Editing a minibinder against a GrpB family protein

The target is a GrpB family protein: MALTSKITPYDPTWPARFLTDKPLIASAFDAELIAIHHVGSTSVPGLAAKPELDVLIEVHAHRNTSTRDEVLMALGYVRGSDLSEGHHFYRRNVDGIRTHKLHVCTRDHLTITQMLGFRDLLRRDASIRQQYETLKLQLESSNTGGMAEYLEKKAPFIIAALLHAGMGSCRDKAKIRTFVL

The starting binder, and first baseline: MEKTLAEAYKDRADYLISEIKKLNKKIKSGKGTEEDKKKLENLQDSFFELMELLSMFDADAALEMTRKLNKAQ

Predicted starting complex, target first:
């Protein structure tokens, strides 16, 4: 079973690692490739994070996925179960430790808007970035309830931050679901 | 009525829990293969990633699904 790393101070080499990985990941795709984005906490300068690179890949459609899976496997990326219709998931481990996660989404998938929107918010708003960092460090240091407790505390912050950033017409779960449609 | 993304994530989570439960039972009985163990790791990895995504829309549902998985293991 793969282990996750503990949160570390921001490592300024993370953007360069993404840029090194990007053309290799792109080689698994053909004309369907739209874009490859660095997302998640390692894509936010100054934000402490687990040293796990999150990559969001936009495609027009999922094509030749058997070939794509083989090329990605040769680079060390193992396909997991799909996370929803149109959202494929891969991860890479080195010496049993998680180093990368890939999200391959069709262009209209709302996960794209969510991941890019949260990244861009954290990049532009130092106050929100600091609050998120404090929350993550507190959750890591005090978490005795496992994954369930972690998710319960983290999710309200993300929702509130998205509301603050002008996605904030969604004050409840029904509005969030309507936004997704 | 079309499913919301949150509803699609919940449906996928239920599927993953069902598959994880079947493999855990097989492995705990001593009948699990190496392929079964690799599949179990893949399903668990996808489940926890899915819970991070679901929590962005519905923290209560993500918590409910995580507790459901814990009972199934």
């Amino acid at each position: 079973m793969a282990l996750t790393s503990k949160i570390t101070p921001y490592d300024p080499t993370w953007p360069a690692r993404f840029l090194t990985d990007k053309p290799l990941i792109a080689s698994a795709f053909d004309a369907e490739l739209i874009a490859i984005h660095h997302v998640g906490s390692t894509s936010v300068p100054g934000l402490a994070a687990k040293p796990e690179l999150d990559v969001l890949i936009e495609v027009h459609a999922h094509r030749n996925t058997s070939t794509r899976d083989e090329v990605l496997m040769a680079l060390g990326y193992v396909r997991g179960s799909d996370l929803s219709e149109g959202h494929h998931f891969y991860r890479r481990n080195v010496d049993g430790i998680r180093t990368h996660k890939l999200h391959v989404c069709t262009r209209d998938h709302l996960t794209i808007t969510q991941m890019l929107g949260f990244r861009d918010l954290l990049r532009r708003d130092a106050s929100i970035r600091q609050q998120y960092e404090t929350l993550k460090l507190q959750l890591e240091s005090s978490n005795t309830g496992g994954m369930a407790e972690y998710l319960e505390k983290k999710a309200p912050f993300i929702i509130a931050a998205l509301l603050h950033a002008g996605m904030g017409s969604c004050r409840d779960k029904a509005k969030i679901r309507t936004f997704v449609l | 009525m079309e499913k919301t993304l949150a509803e699609a994530y919940k449906d996928r989570a239920d599927y993953l829990i069902s598959e994880i439960k079947k493999l855990n039972k097989k492995i705990k009985s001593g009948k699990g293969t190496e392929e079964d163990k690799k599949k179990l790791e893949n399903l668990q990895d996808s489940f926890f990633e899915l819970m991070e995504l679901l929590s962005m829309f519905d923290a209560d549902a993500a918590l409910e699904m995580t507790r459901k998985l814990n009972k199934a293991q």

All structures and outcomes here are computed predictions, not measurements, and remain unverified.

Relative to the baseline, is the design with R to L at position 12 a tighter or a looser binder?

Result: Far looser, by prediction. Binder R12 rests against the target's D82 and L83. With leucine, the binder cannot be placed reliably, which suggests that the arginine helps position it on this loop.

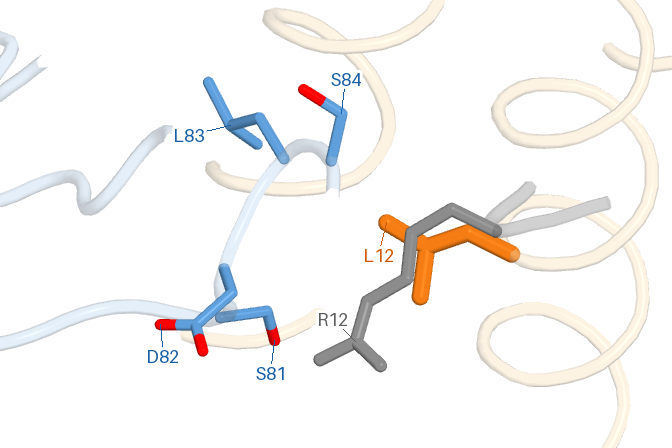
R to L at position 12 near target D82 and L83, with the old side chain gray, the new one orange and target residues blue. Each close-up shows one of several predicted models, with close polar atoms joined by dashes; a bond that most other predictions lack is treated as absent in the text.

Would E to L at position 41, with L to Q at position 50, be a gain or a loss for binding?

Result: A predicted loss. Binder position 41 gives up its hydrogen bond to the backbone of target M1. Binder Q50 gains one to the backbone of target L83, while binder R12 leaves target D82. Neither edit can be blamed alone.

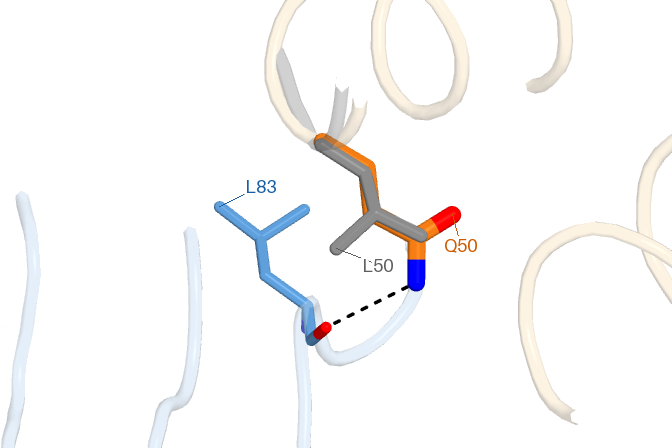
L to Q at position 50, beside target L83.

True or false: E to I at position 52, with R to Y at position 67, would outperform the baseline.

Result: False, it is expected to underperform. Binder I52 touches target Y150 but cannot keep glutamate's salt bridge to target K154, and binder Y67 settles against target A148. The lost charge pair is a plausible cause, though the edits are not separated.

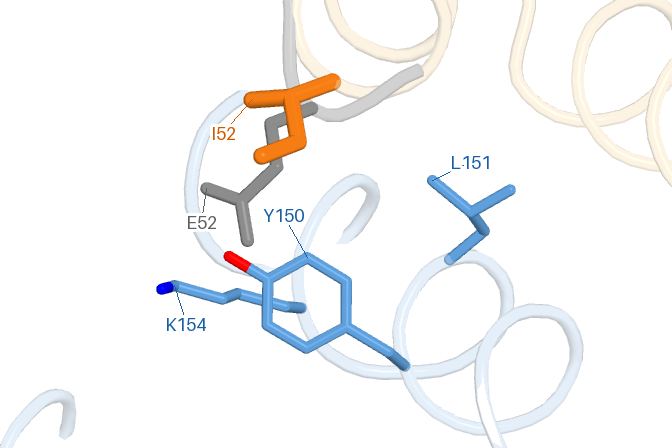
E to I at position 52, near target Y150, L151 and K154.

Is R to S at position 12, with E to M at position 49, harmful or helpful to the complex?

Result: Harmful, as modelled. Binder M49 still lies against target L83, F89 and H103, but lacks glutamate's salt bridge to K101 and hydrogen bond to H103. Binder S12 trades arginine's packing for a hydrogen bond to the target's L83 backbone. Either edit could be responsible.

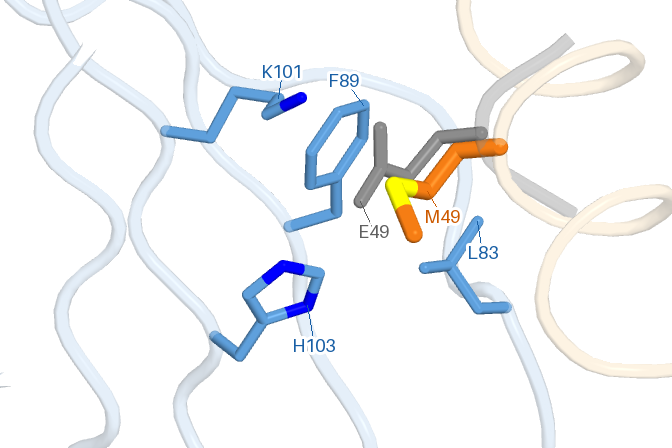
E to M at position 49, among target L83, F89, K101 and H103.

Does F to Y at position 48, with A to P at position 59, compromise recognition of the target?

Result: No, predicted recognition improves, and this design becomes the baseline. Either ring at binder position 48 meets target M147. Where alanine only grazes target A155, binder P59 sits against A155 and I159. Proline offers a nonpolar ring and suits the start of a helix, but this comparison cannot divide the credit.

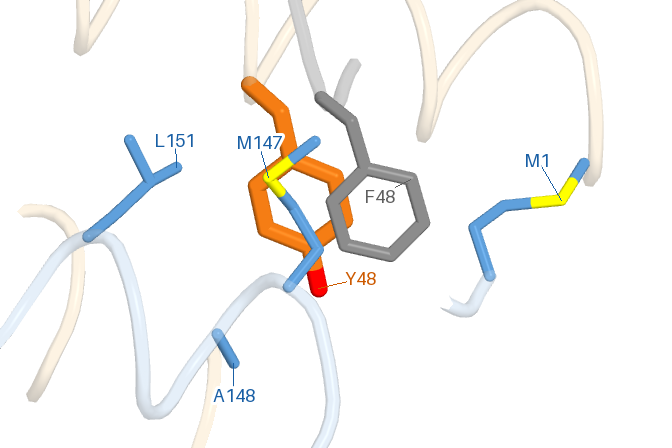
F to Y at position 48, near target M1, M147, A148 and L151.

Would you keep M to S at position 51, or drop it?

Result: Drop it; predicted binding suffers. Both side chains only brush target L151, so the contacts do not explain the loss.

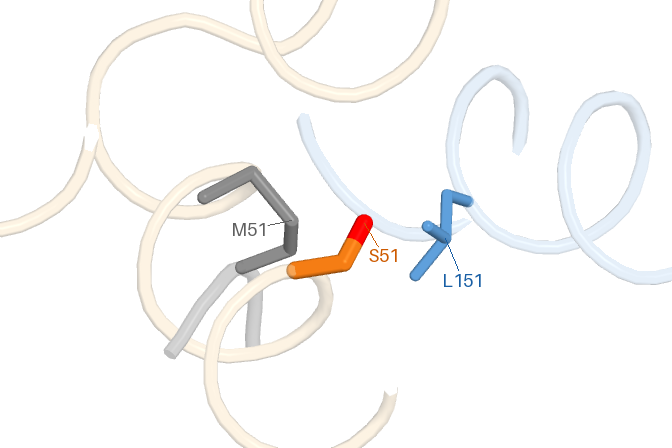
M to S at position 51, beside target L151.

Does R to K at position 12, with L to K at position 53, make a tighter or a looser binder?

Result: Much looser in the prediction. The binder shifts, both lysines make only glancing contact, and binder Y9 loses its hydrogen bond to target T111. A charge may be unwelcome where binder L53 meets nonpolar target M115, though either edit could contribute.

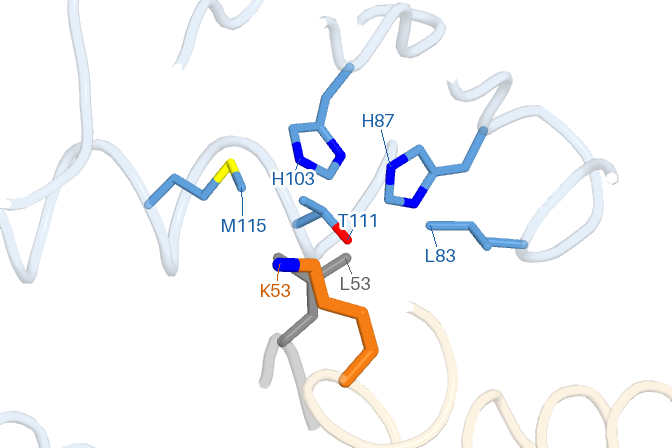
L to K at position 53, near target H87, H103, T111 and M115.

Would E to K at position 2, with P to E at position 59, be a gain or a loss?

Result: A large predicted loss. Binder position 2 has no lasting target contact either way. Binder E59 touches target A155 and P156 but loses I159. Replacing nonpolar contact with a charge is the likelier cause, although it is not isolated.

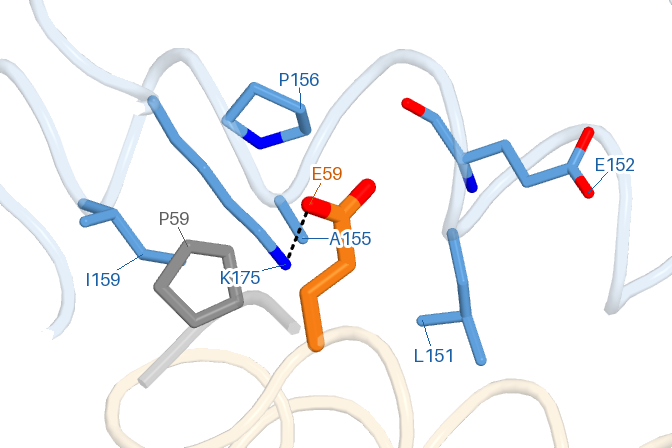
P to E at position 59, near target A155, P156 and I159.

True or false: E to Y at position 49 would outperform the baseline.

Result: False, its computed binding is weaker. Tyrosine keeps the packing and the hydrogen bond to target H103, and removes a negative charge near target D54. Losing the salt bridge to target K101 apparently outweighs that relief.

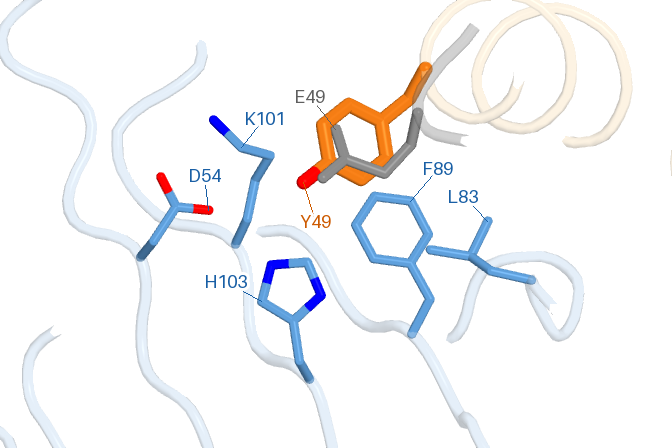
E to Y at position 49, near target D54, K101 and H103.

Is Y to F at position 48 harmful or helpful?

Result: Neither; it is predicted to be roughly neutral, and binder Y48 stays. Phenylalanine keeps contact with target M147 and adds A148 and L151. The hydroxyl seems dispensable, pointing to binder P59 as the source of the earlier gain.

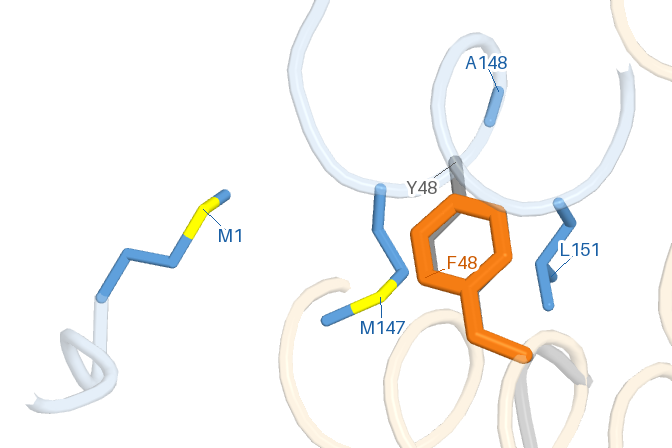
Y to F at position 48, near target M147, A148 and L151.

Does L to A at position 53 compromise recognition?

Result: Yes, severely, as modelled. Leucine reaches target M115, whereas alanine holds no steady contact. The site appears to need a nonpolar side chain long enough to span the gap.

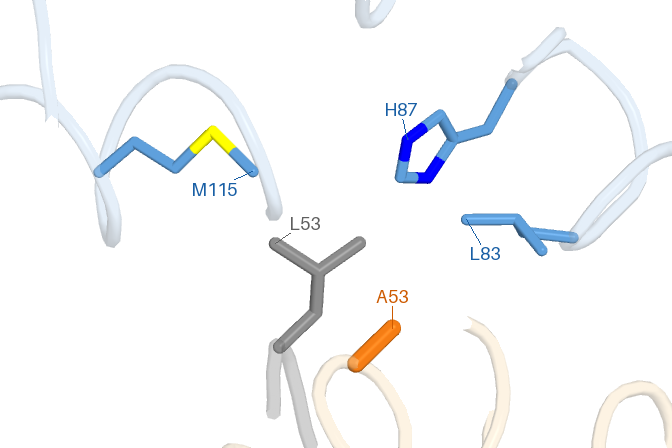
L to A at position 53, near target L83, H87 and M115.

Would you keep L to H at position 63, or drop it?

Result: Drop it; binding is expected to weaken. Histidine retains leucine's contact with target E152 and adds A148, but binder M56 loses target F118. A polar ring may fit less well, despite touching more of the target.

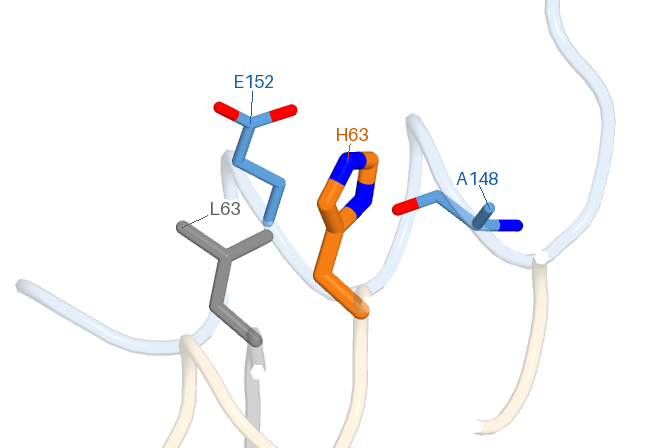
L to H at position 63, beside target A148 and E152.

Is the design with S to T at position 46 a tighter or a looser binder?

Result: Far looser, by prediction. Threonine still touches target S81 but loses serine's hydrogen bond to its backbone. The added methyl group may keep the hydroxyl from lining up with the loop.

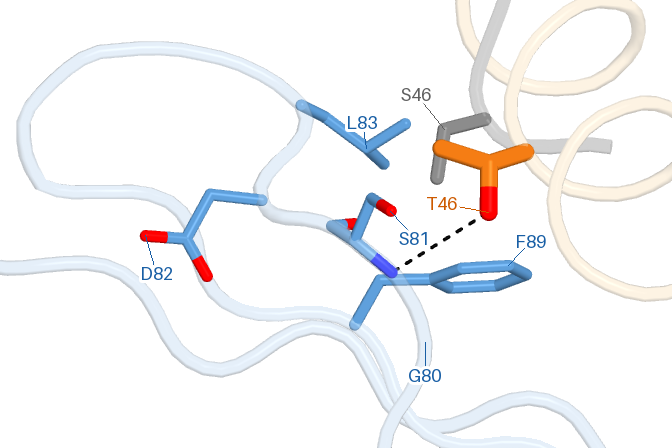
S to T at position 46, near target G80, S81 and L83.

Would E to F at position 49 be a gain or a loss?

Result: A large computed loss, with no dependable placement of the binder. Phenylalanine can supply neither the salt bridge to target K101 nor the hydrogen bond to target H103. Tyrosine keeps the latter, perhaps explaining its milder loss.

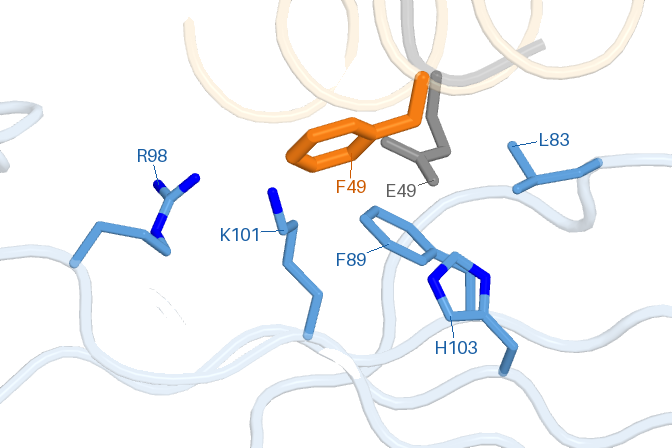
E to F at position 49, near target F89, K101 and H103.

True or false: S to M at position 46 would outperform the baseline.

Result: False, it is predicted to underperform. Methionine spreads over target G80, S81, L83 and F89 but forfeits the backbone hydrogen bond, and binder E49 loses its bond to target H103. The extra packing seems to compensate only partly.

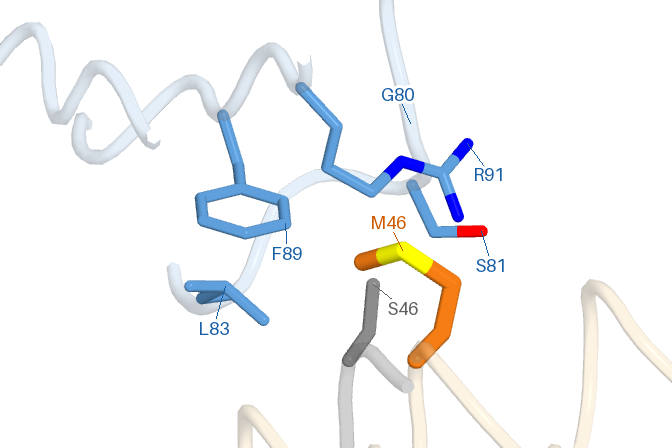
S to M at position 46, among target G80, S81, L83 and F89.

Is F to N at position 57 harmful or helpful to the complex?

Result: Helpful in the prediction, and the edit joins the baseline. Phenylalanine merely leans on target Q114, while asparagine hydrogen bonds to it. The backbone of binder L53 also bonds to Q114, and binder M56 gains contact with it. A small amide appears to suit this polar neighbour.

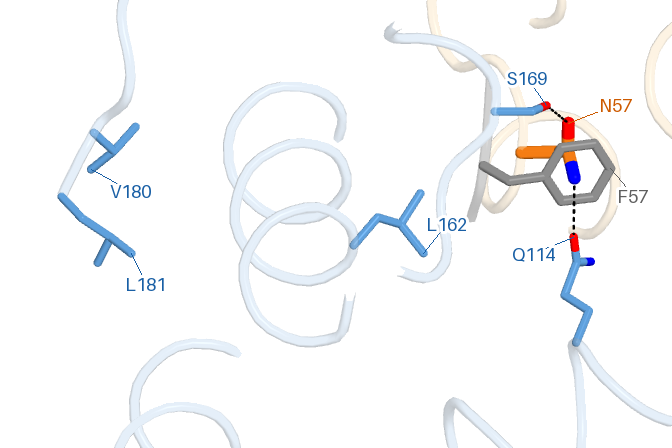
F to N at position 57, near target Q114 and L162.

Does R to K at position 12, on its own, compromise recognition?

Result: Yes, predicted recognition falls sharply. Lysine hydrogen bonds to the backbone of target D82 but loses arginine's contact with target L83. Binder E52 also leaves target Y150. Positive charge alone seems insufficient, and arginine's reach and flat end may matter.

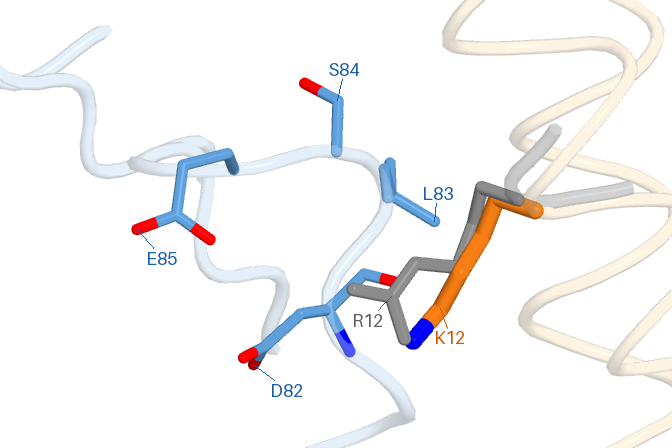
R to K at position 12, near target D82 and L83.

Would you keep Y to R at position 9, or drop it?

Result: Keep it; predicted binding improves, making this the baseline. Arginine gives up tyrosine's contact with target S84 but keeps a hydrogen bond to target T111 and adds one to Q114. Bridging the two may explain the gain, even though the binder's L53 backbone loses its bond to Q114.

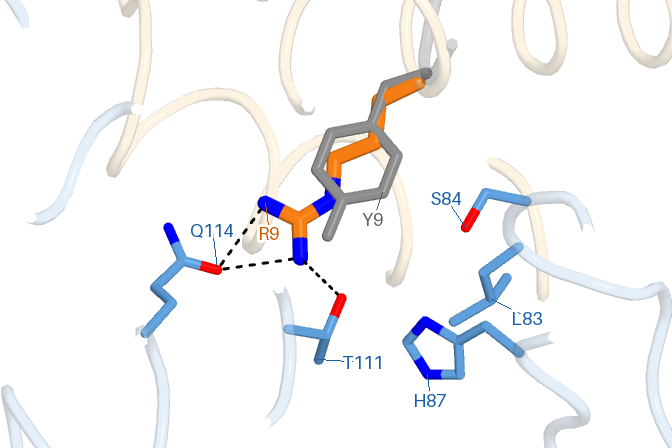
Y to R at position 9, near target S84, T111 and Q114.

The best design carries Y to R at position 9, F to Y at position 48, F to N at position 57 and A to P at position 59. It has a confidently modelled interface and is predicted to bind far better than the start.

Its sequence: MEKTLAEARKDRADYLISEIKKLNKKIKSGKGTEEDKKKLENLQDSFYELMELLSMNDPDAALEMTRKLNKAQ

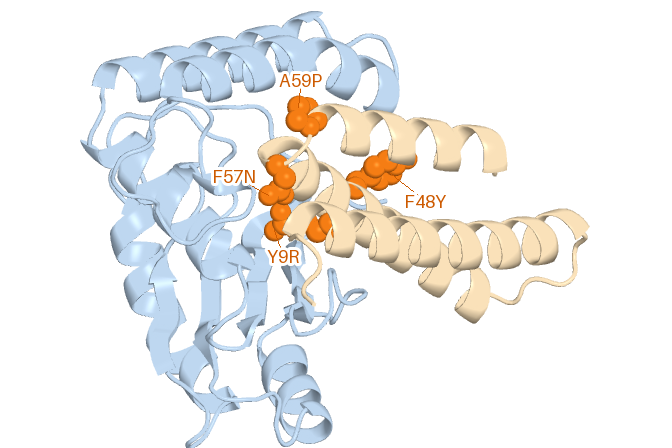
The final complex, with the target pale blue, the binder pale orange and side chains that differ from the start as orange spheres.

What does this target want from a binder? The predictions favor precise polar contacts along the binder's second helix: serine at 46 for the target's S81 backbone, glutamate at 49 for target K101 and H103, asparagine at 57 for target Q114, and probably glutamate at 52 for target K154. Binder D45 pairs with target R91 and R98, but is untested. On the first helix, they favor arginine at 9 for target T111 and Q114, and at 12 for target D82 and L83.

For packing, the predictions favor binder L53 against target M115, binder P59 against target A155 and I159, and retaining binder M51 and L63. Either F or Y serves at position 48. They argue against removing the charge at 49, enlarging 46, shortening 53, or assuming that lysine can stand in for arginine at 12.